# Antibody Fv variants against the endonuclease RelE

The target was RelE, the mRNA-degrading endonuclease of the RelBE toxin-antitoxin system.

Target sequence: MSEWDWELTDTARRDFDGLDEHARDRIASKLNEIVTDEWRDPPDHLEPLQGTPHQKLRVGPFRLGCRTDRTEHVLYVLRIRKRGGDAYRSDDD

Starting Fv, with heavy (H:) and light (L:) chains each numbered sequentially: VH: QVQLVQSGAEVKKPGASVKVSCKASGYTFTYSSMHWVRQAPGQGLEWMGYIDLDWGRTSYHQNFKDRVTMTRDTSISTAYMELSRLRSDDTAVYYCARAFFRDYEHPGMDIWGQGTTVTVSS VL: DIVMSQSPSSLSASVGDRVTITCKSSQSLYDKLFLGNRLAWYQQKPGKSPKLLIYWASKRESGVPDRFSGSGSGTDFTLTISSLQPEDFATYYCQQNLNGITFGQGTKLEIK

Structure prediction before any mutation:
Amino acid sequence: MSEWDWELTDTARRDFDGLDEHARDRIASKLNEIVTDEWRDPPDHLEPLQGTPHQKLRVGPFRLGCRTDRTEHVLYVLRIRKRGGDAYRSDDD
Amino acid sequence: QVQLVQSGAEVKKPGASVKVSCKASGYTFTYSSMHWVRQAPGQGLEWMGYIDLDWGRTSYHQNFKDRVTMTRDTSISTAYMELSRLRSDDTAVYYCARAFFRDYEHPGMDIWGQGTTVTVSS
Amino acid sequence: DIVMSQSPSSLSASVGDRVTITCKSSQSLYDKLFLGNRLAWYQQKPGKSPKLLIYWASKRESGVPDRFSGSGSGTDFTLTISSLQPEDFATYYCQQNLNGITFGQGTKLEIK
């Protein structure tokens, strides 16, 4: 029986470290829930993106870009972005 | 050498089904998704759908959703596309094409099979 | 589907010319989560399978000569061949993968 883990890529680590403590705790808690779920495999928690192996995860106001690896049992977090704020502001991300 | 080798040409009658195989070599099969793209004579490229080769999950274009089935056999590194209830306008070259996702940001179809000609005629 | 429109449908050019092919999408291809435009370019020679040239709008695939370049963002994209070679005779397709996959109708490039 293989254990699942999650990992942040370098880009996602920088995204994560820029969040406040409450946001970081919330995101880590959700990721831990997904990788320890006895009933569903990690992809079942994720929204697929059509035509690409990438997936999306919602954690409150945050959106995570993800990829799962069944062979290595790792959920990779690729990006972390706050929803909507950038779309209604004049700054481009 | 990374390559995708497809099964040979098929001639079918309307109403029949066709199953095209695509055998991968030279890389880890489950680190990719397999797209199926067809090209009618003298026409452009038409995406049919894909299968995640690691998990076996599929996503089909709406135009093919009720007639196409994409599968794989990881023990022989082979993907399959089956199209049922064939019509004359299904006459085309059918390609498999991989999207290799070991790399975080490579969304393109970087390796293509040689194509399989399917001719549907009465 | 996101509609992809290429221009021109065909063109003829001489060896050494600078060639520009455009691709316009019916909606922005910018992916706000991954911070990039989900646009690729393919080359297809007669009787052959397509070959990936450019991905993420501007990144050149390994082994593709540096005379090929991609540019643009949002809805407007361009493939440029800076000095046309005889082996560049082909049909070129743009492709989006923001929502499903759609190809442009193709641009046929003929060499004089």

All structures and outcomes described here were computed, and none was measured experimentally.

## CDR-H2 and CDR-H3

Candidate 1 combined H:Arg57 to Asn in CDR-H2 with H:Phe101 to Lys in CDR-H3. Predicted affinity was essentially unchanged, and the starting design remained the template, the best design so far. H:Asn57 gave up the arginine's packing against target Pro43. H:Lys101 kept the contact with target Pro53, lost that with Arg67 and made a backbone hydrogen bond to His54. New contacts, including those from H:Tyr104 to target Thr11, may have offset the losses.

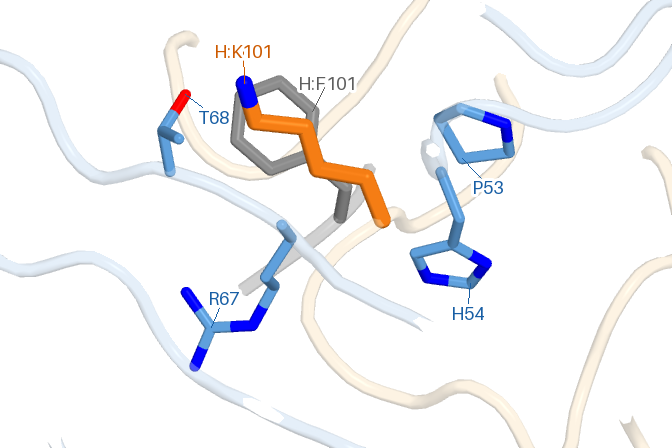
H:Phe101 to Lys beside target Pro53, His54 and Arg67, with the old side chain gray, the new one orange and target residues blue. Here and below, any dashes link polar atoms that lie close in one sampled model; the text follows the consensus of the predictions, so the two can differ.

Candidate 2 paired H:Asp54 to Gln in CDR-H2 with L:Arg38 to Lys in CDR-L1. The calculation showed no clear preference, and neither mutation was kept. Glutamine removed a like-charge pairing with target Asp69 and hydrogen-bonded to the backbone of Thr68 as well as Arg70. L:Lys38, however, lost the arginine's hydrogen bond to target His54, so the two effects may have cancelled.

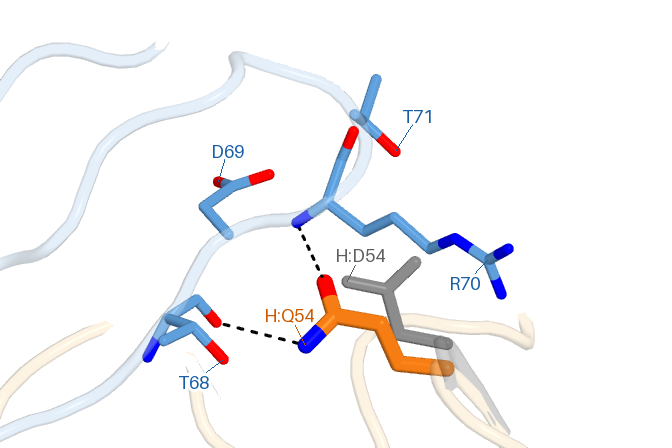
H:Asp54 to Gln beside target Thr68, Asp69 and Arg70.

Candidate 3 carried H:Asp54 to Trp and, in CDR-L3, L:Gly100 to Ser. Predicted affinity fell, and the template was retained. The aspartate had hydrogen-bonded with target Arg70, whereas the glycine had only grazed target Gln50. The variant could not be placed reliably. A bulky indole may have fitted poorly beside Arg70, but the serine could also have contributed.

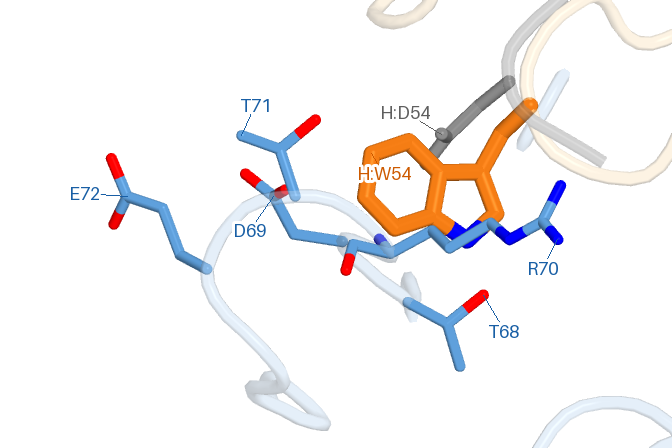
H:Asp54 to Trp, overlaid on the template's pose, near target Asp69, Arg70 and Glu72.

Candidate 4 changed H:Tyr104 to Arg in CDR-H3, which was neutral in the calculation and was not adopted. The tyrosine had rested against target Leu78 and made a backbone hydrogen bond to His54, while arginine found no lasting partner. This suggested that the tyrosine's contacts added little net benefit in this template.

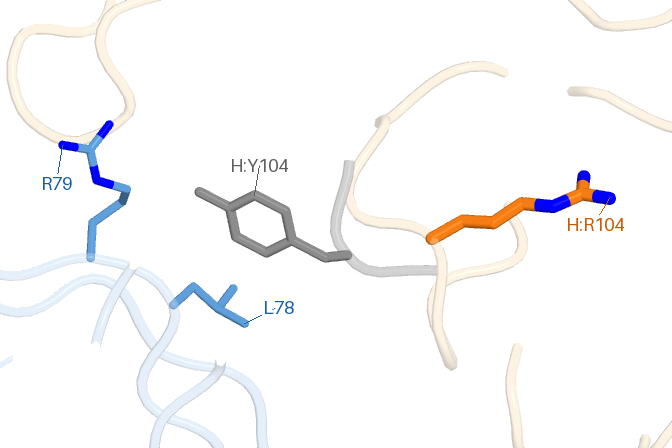
H:Tyr104 to Arg near target Leu78 and Arg79.

Candidate 5 introduced H:Asp54 to Leu and H:Trp55 to Met. The result was a predicted loss, and both were dropped. H:Trp55 had lain against target Trp4, Asp41, Pro43 and Arg70 and hydrogen-bonded to Thr68. No dependable pose emerged for the variant. Methionine lacks the broad ring and NH donor of tryptophan, and leucine lacks the polar end of aspartate, so either mutation could have been responsible.

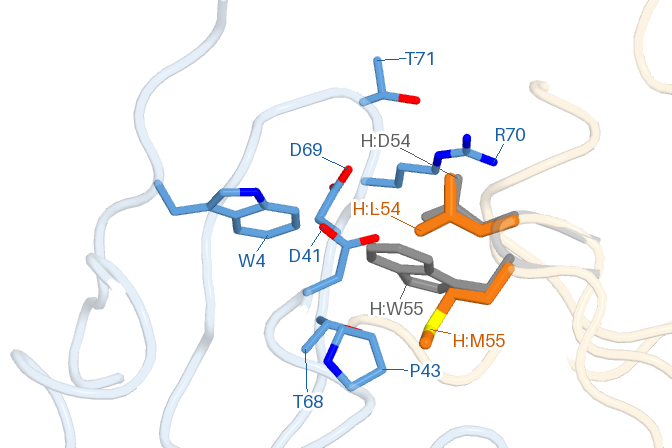
H:Trp55 to Met and H:Asp54 to Leu, overlaid on the template's pose, near target Trp4, Pro43, Thr68 and Arg70.

Candidate 6 changed H:Tyr104 to Phe. Predicted affinity rose, and this became the template. Phenylalanine preserved the contact with target Leu78 and the backbone hydrogen bond to His54, and added packing against Thr9 and Tyr76. Without a hydroxyl to keep solvated, the ring probably settled more closely onto this patch, gaining contacts that neither tyrosine nor arginine had made.

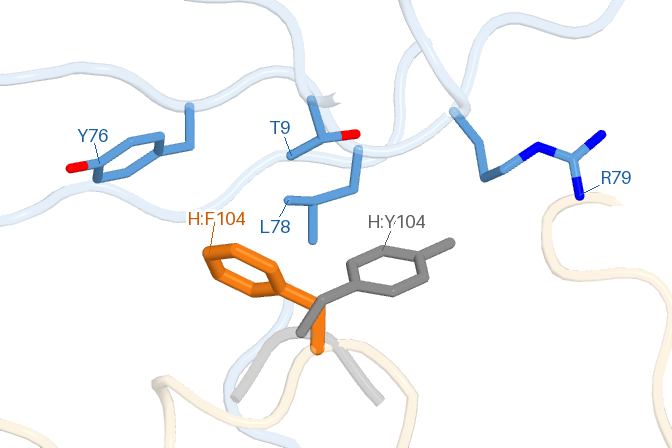
H:Tyr104 to Phe beside target Thr9, Tyr76 and Leu78.

Candidate 7, H:Asp54 to Arg, was strongly disfavored by the calculation and was set aside. The aspartate sat close to target Asp69, so a positive charge might have seemed complementary, but it also hydrogen-bonded to the backbone of target Arg70. The variant's placement was uncertain. A long cationic side chain may have forfeited that bond while being repelled by target Arg67 and Arg70.

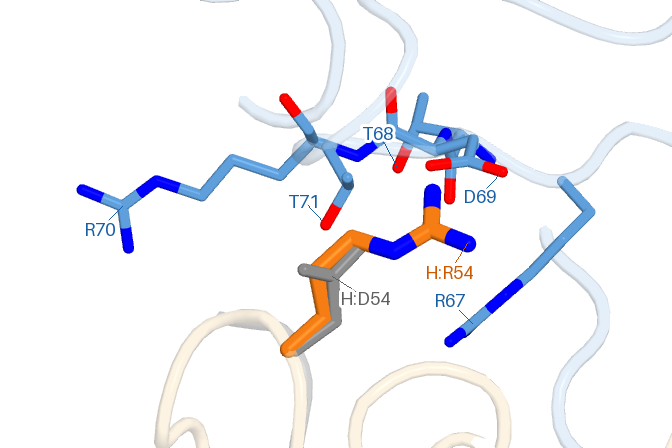
H:Asp54 to Arg, overlaid on the template's pose, near target Arg67, Asp69 and Arg70.

Candidate 8 changed H:Tyr50 to Phe in CDR-H2. Predicted affinity held level, and the template stood. The tyrosine had lightly touched target Leu49 to Gly51, whereas phenylalanine packed against Gly51, Thr52 and Pro53. Contacts shifted in both directions elsewhere, with H:Arg57 gaining a hydrogen bond to the backbone of target Leu49 and L:Arg38 losing its bond to target His54. The exchange appeared to be roughly even.

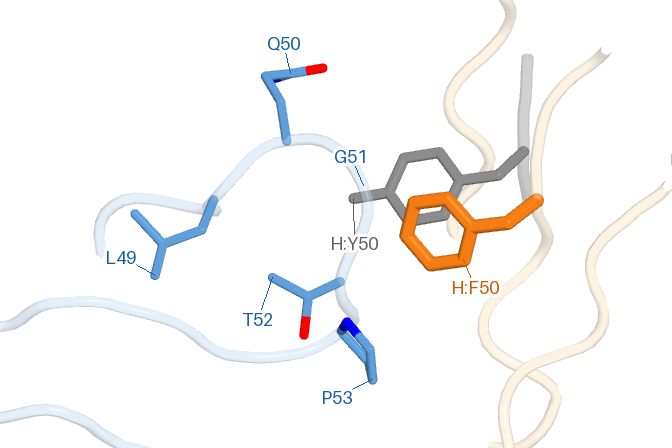
H:Tyr50 to Phe along the target segment from Leu49 to Pro53.

## CDR-L1 and the target strands

Candidate 9, L:Phe34 to His, gave a large predicted loss and was not kept. The phenylalanine had packed against target His54, Gly65, Leu78 and Arg79, and the histidine variant had no well-defined pose. A smaller, more polar ring was probably a poor substitute on a surface that included a leucine side chain and a strand glycine.

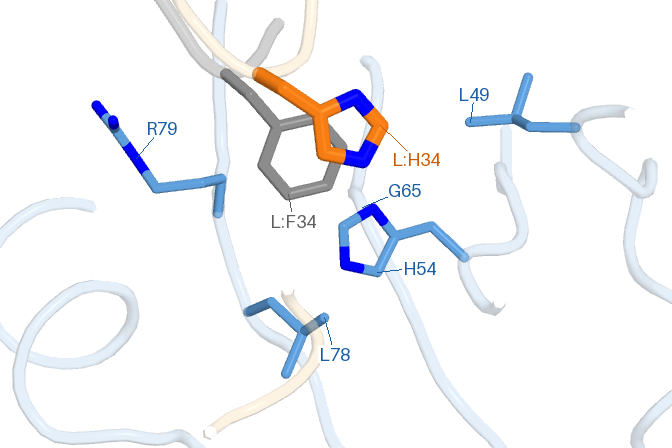
L:Phe34 to His, overlaid on the template's pose, near target His54, Gly65, Leu78 and Arg79.

Candidate 10 changed the neighboring L:Leu33 to Arg. Predicted affinity fell sharply, leaving the template in place. Leucine had covered the target strand from Arg63 to Gly65 and reached Arg81. The new contacts could not be assigned with confidence, but a positive charge between those target arginines would be expected to meet repulsion where leucine had offered nonpolar packing.

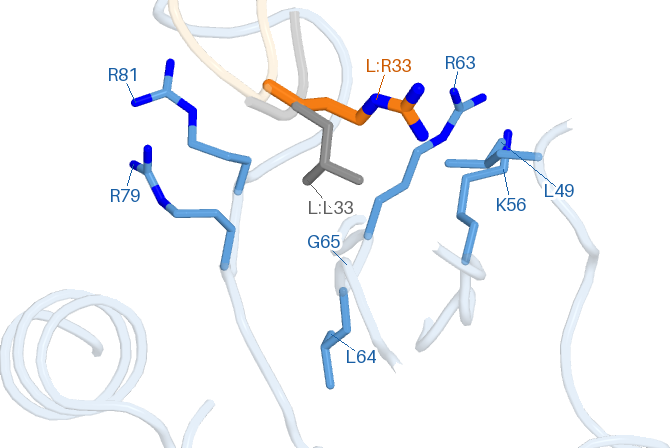
L:Leu33 to Arg, overlaid on the template's pose, near target Lys56, Arg63 and Arg81.

## Heavy-chain loops around target Arg67

Candidate 11, H:Phe101 to Trp, gave a large predicted gain and became the template. Tryptophan touched the same target residues as phenylalanine had in the preceding template: Pro53, Arg67 and Asp69. The differences lay around it. H:Asp54 gained a salt bridge to target Arg67, H:Phe104 packed against that same arginine, and H:Arg102 hydrogen-bonded to target Tyr76. The larger ring may have held Arg67 and the surrounding loops in a more complementary arrangement.

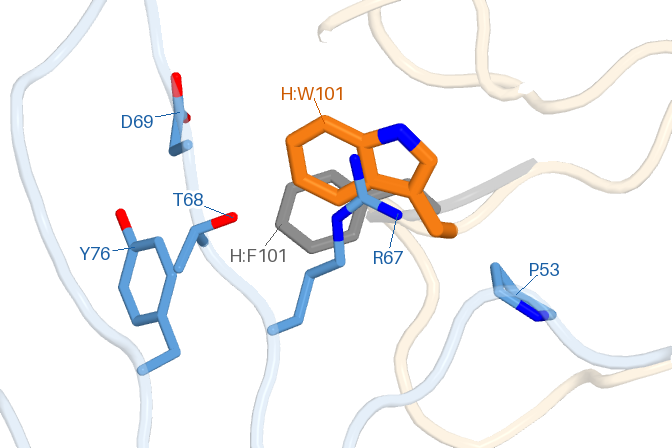
H:Phe101 to Trp beside target Pro53, Arg67 and Asp69.

Candidate 12 combined H:Asp52 to Asn with H:Asp54 to Gln in CDR-H2. The calculation strongly disfavored the pair, which was discarded. Both aspartates had formed salt bridges with target Arg67, and the variant lacked a reliable pose. Loss of charge pairing was the likely cause, although it could not be assigned to one position. H:Gln54 had been tolerated in candidate 2, but the template then had no salt bridge from that position.

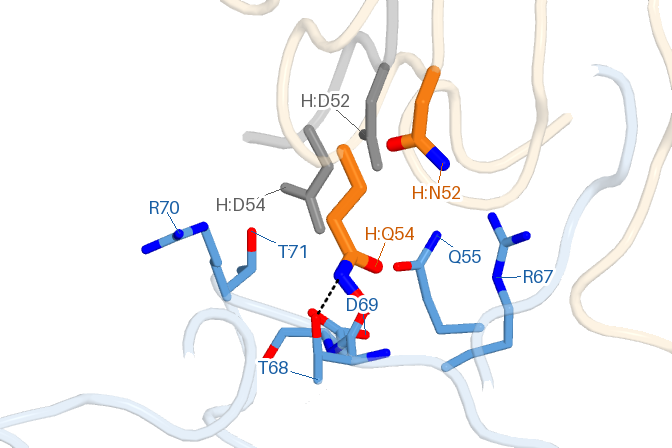
H:Asp52 to Asn and H:Asp54 to Gln near target Arg67, Asp69 and Arg70.

Candidate 13 changed H:Phe104 to Gly. Predicted affinity dropped steeply, and phenylalanine was retained. Glycine kept the backbone hydrogen bond to target His54 but lost the packing against Thr9, Arg67, Tyr76 and Leu78. The salt bridges from H:Asp52 and H:Asp54 also disappeared, as did the hydrogen bond from H:Arg102. The ring seemed by now to support the network around target Arg67, which could explain why replacing tyrosine had cost little in the starting design.

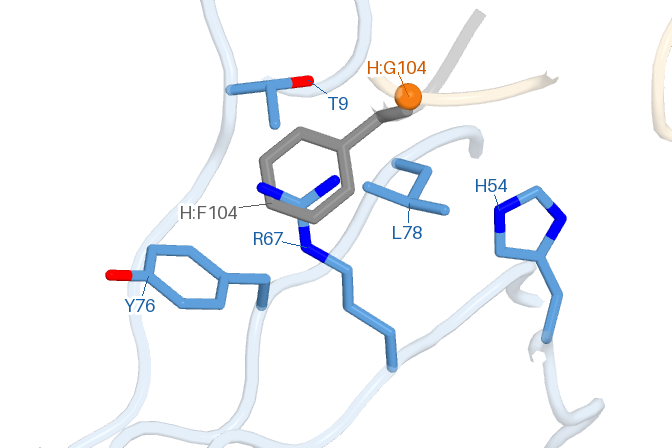
H:Phe104 to Gly beside target Thr9, Arg67, Tyr76 and Leu78.

Candidate 14 carried H:Asp52 to Ser. A large predicted loss followed, and the template was unchanged. The variant could not be positioned with confidence, but a short, neutral serine could not have reproduced the salt bridge to target Arg67. This single mutation showed that H:Asp52 mattered in its own right, most plausibly through its charge.

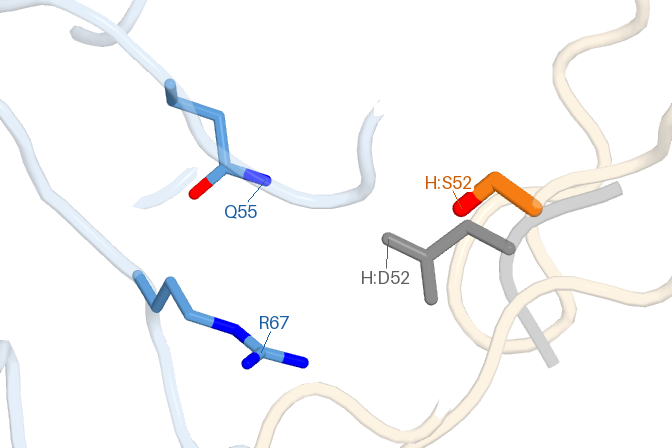
H:Asp52 to Ser near target Gln55 and Arg67.

## The target Gly51–His54 loop and adjoining strands

Candidate 15 joined H:Ser33 to Asn in CDR-H1 with H:Ala99 to Ile in CDR-H3. The pair was favored by the calculation, and both entered the template. Serine had only brushed target Pro53 and alanine had made no persistent contact, whereas both new residues packed against the proline. H:Glu105 also gained a salt bridge to target Arg79, while L:Leu35 lost contact with that arginine. The larger side chains probably filled space around Pro53, though their contributions were not separated.

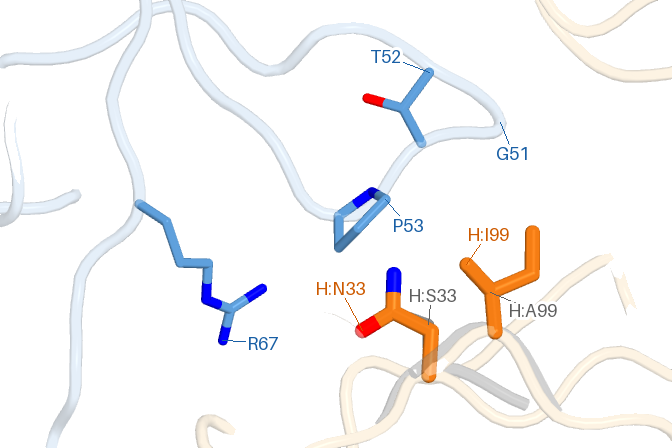
H:Ser33 to Asn and H:Ala99 to Ile near target Gly51, Thr52 and Pro53.

Candidate 16 changed L:Phe34 to Gly. Predicted affinity fell a long way, and the mutation was rejected. The phenylalanine had contacted target His54, Gly65, Leu78 and Arg79, with a backbone hydrogen bond to Arg79. No trustworthy pose was obtained with glycine. Together with the histidine variant, this pointed to a need for a large nonpolar side chain here.

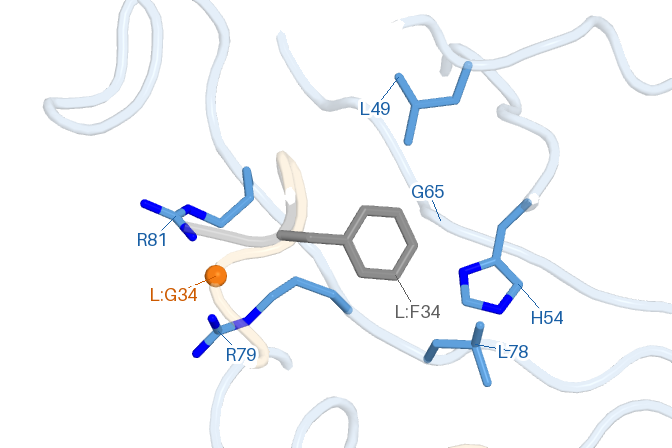
L:Phe34 to Gly, overlaid on the template's pose, near target His54, Gly65, Leu78 and Arg79.

Candidate 17, H:His35 to Lys in CDR-H1, produced a predicted loss and was not carried forward. Histidine had packed against target Gly51, whereas lysine only skimmed Gly51 and Thr52. Although L:Asn97 and L:Leu35 picked up contacts, the H:Glu105 salt bridge to target Arg79 was lost, along with a backbone hydrogen bond between L:Gly100 and target Gln50. A flexible, charged side chain may have seated this loop less well than the compact ring.

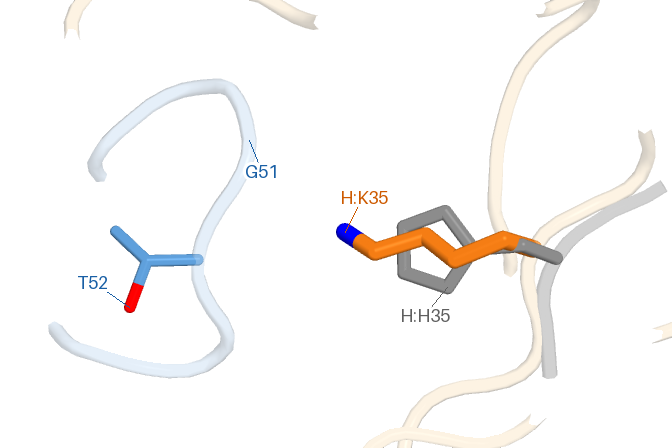
H:His35 to Lys beside target Gly51 and Thr52.

## The whole interface

Candidate 15 was the best design overall, with a large predicted gain over the start and a confidently modelled interface. It carried H:Ser33 to Asn, H:Ala99 to Ile, H:Phe101 to Trp and H:Tyr104 to Phe.

Final Fv sequence: VH: QVQLVQSGAEVKKPGASVKVSCKASGYTFTYSNMHWVRQAPGQGLEWMGYIDLDWGRTSYHQNFKDRVTMTRDTSISTAYMELSRLRSDDTAVYYCARIFWRDFEHPGMDIWGQGTTVTVSS VL: DIVMSQSPSSLSASVGDRVTITCKSSQSLYDKLFLGNRLAWYQQKPGKSPKLLIYWASKRESGVPDRFSGSGSGTDFTLTISSLQPEDFATYYCQQNLNGITFGQGTKLEIK

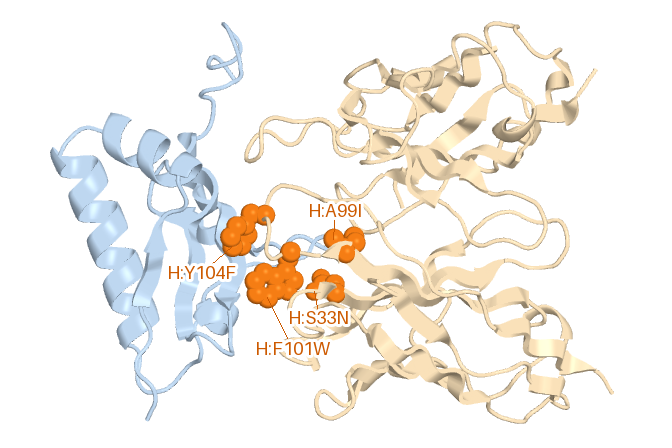
The final complex, with the target pale blue, the binder pale orange and side chains that differ from the start as orange spheres.

The predictions favored a binder that surrounded target Arg67 with aromatic rings and negative charge. H:Trp101 and H:Phe104 supplied the rings, each supported by a single mutation, while H:Asp52 and H:Asp54 supplied the salt bridges. Beside them, H:Trp55 spanned target Trp4, Pro43 and Arg70, although its importance was never tested alone.

Elsewhere, the calculation preferred close packing. The target strands were best matched by nonpolar L:Leu33 and L:Phe34, and target Gly51 by the ring of H:His35. Around target Pro53, H:Asn33 and H:Ile99 were favored as a pair over smaller residues, while H:Tyr50 could give way to phenylalanine with little predicted effect.

The predictions argued against introducing positive charge at H:Asp54, L:Leu33 or H:His35, neutralizing H:Asp52, removing the ring of H:Phe104, or making L:Phe34 smaller or more polar. On this arginine-rich surface, they favored keeping acidic and nonpolar side chains next to the target's arginines, even where that left H:Asp54 close to the like charge of target Asp69.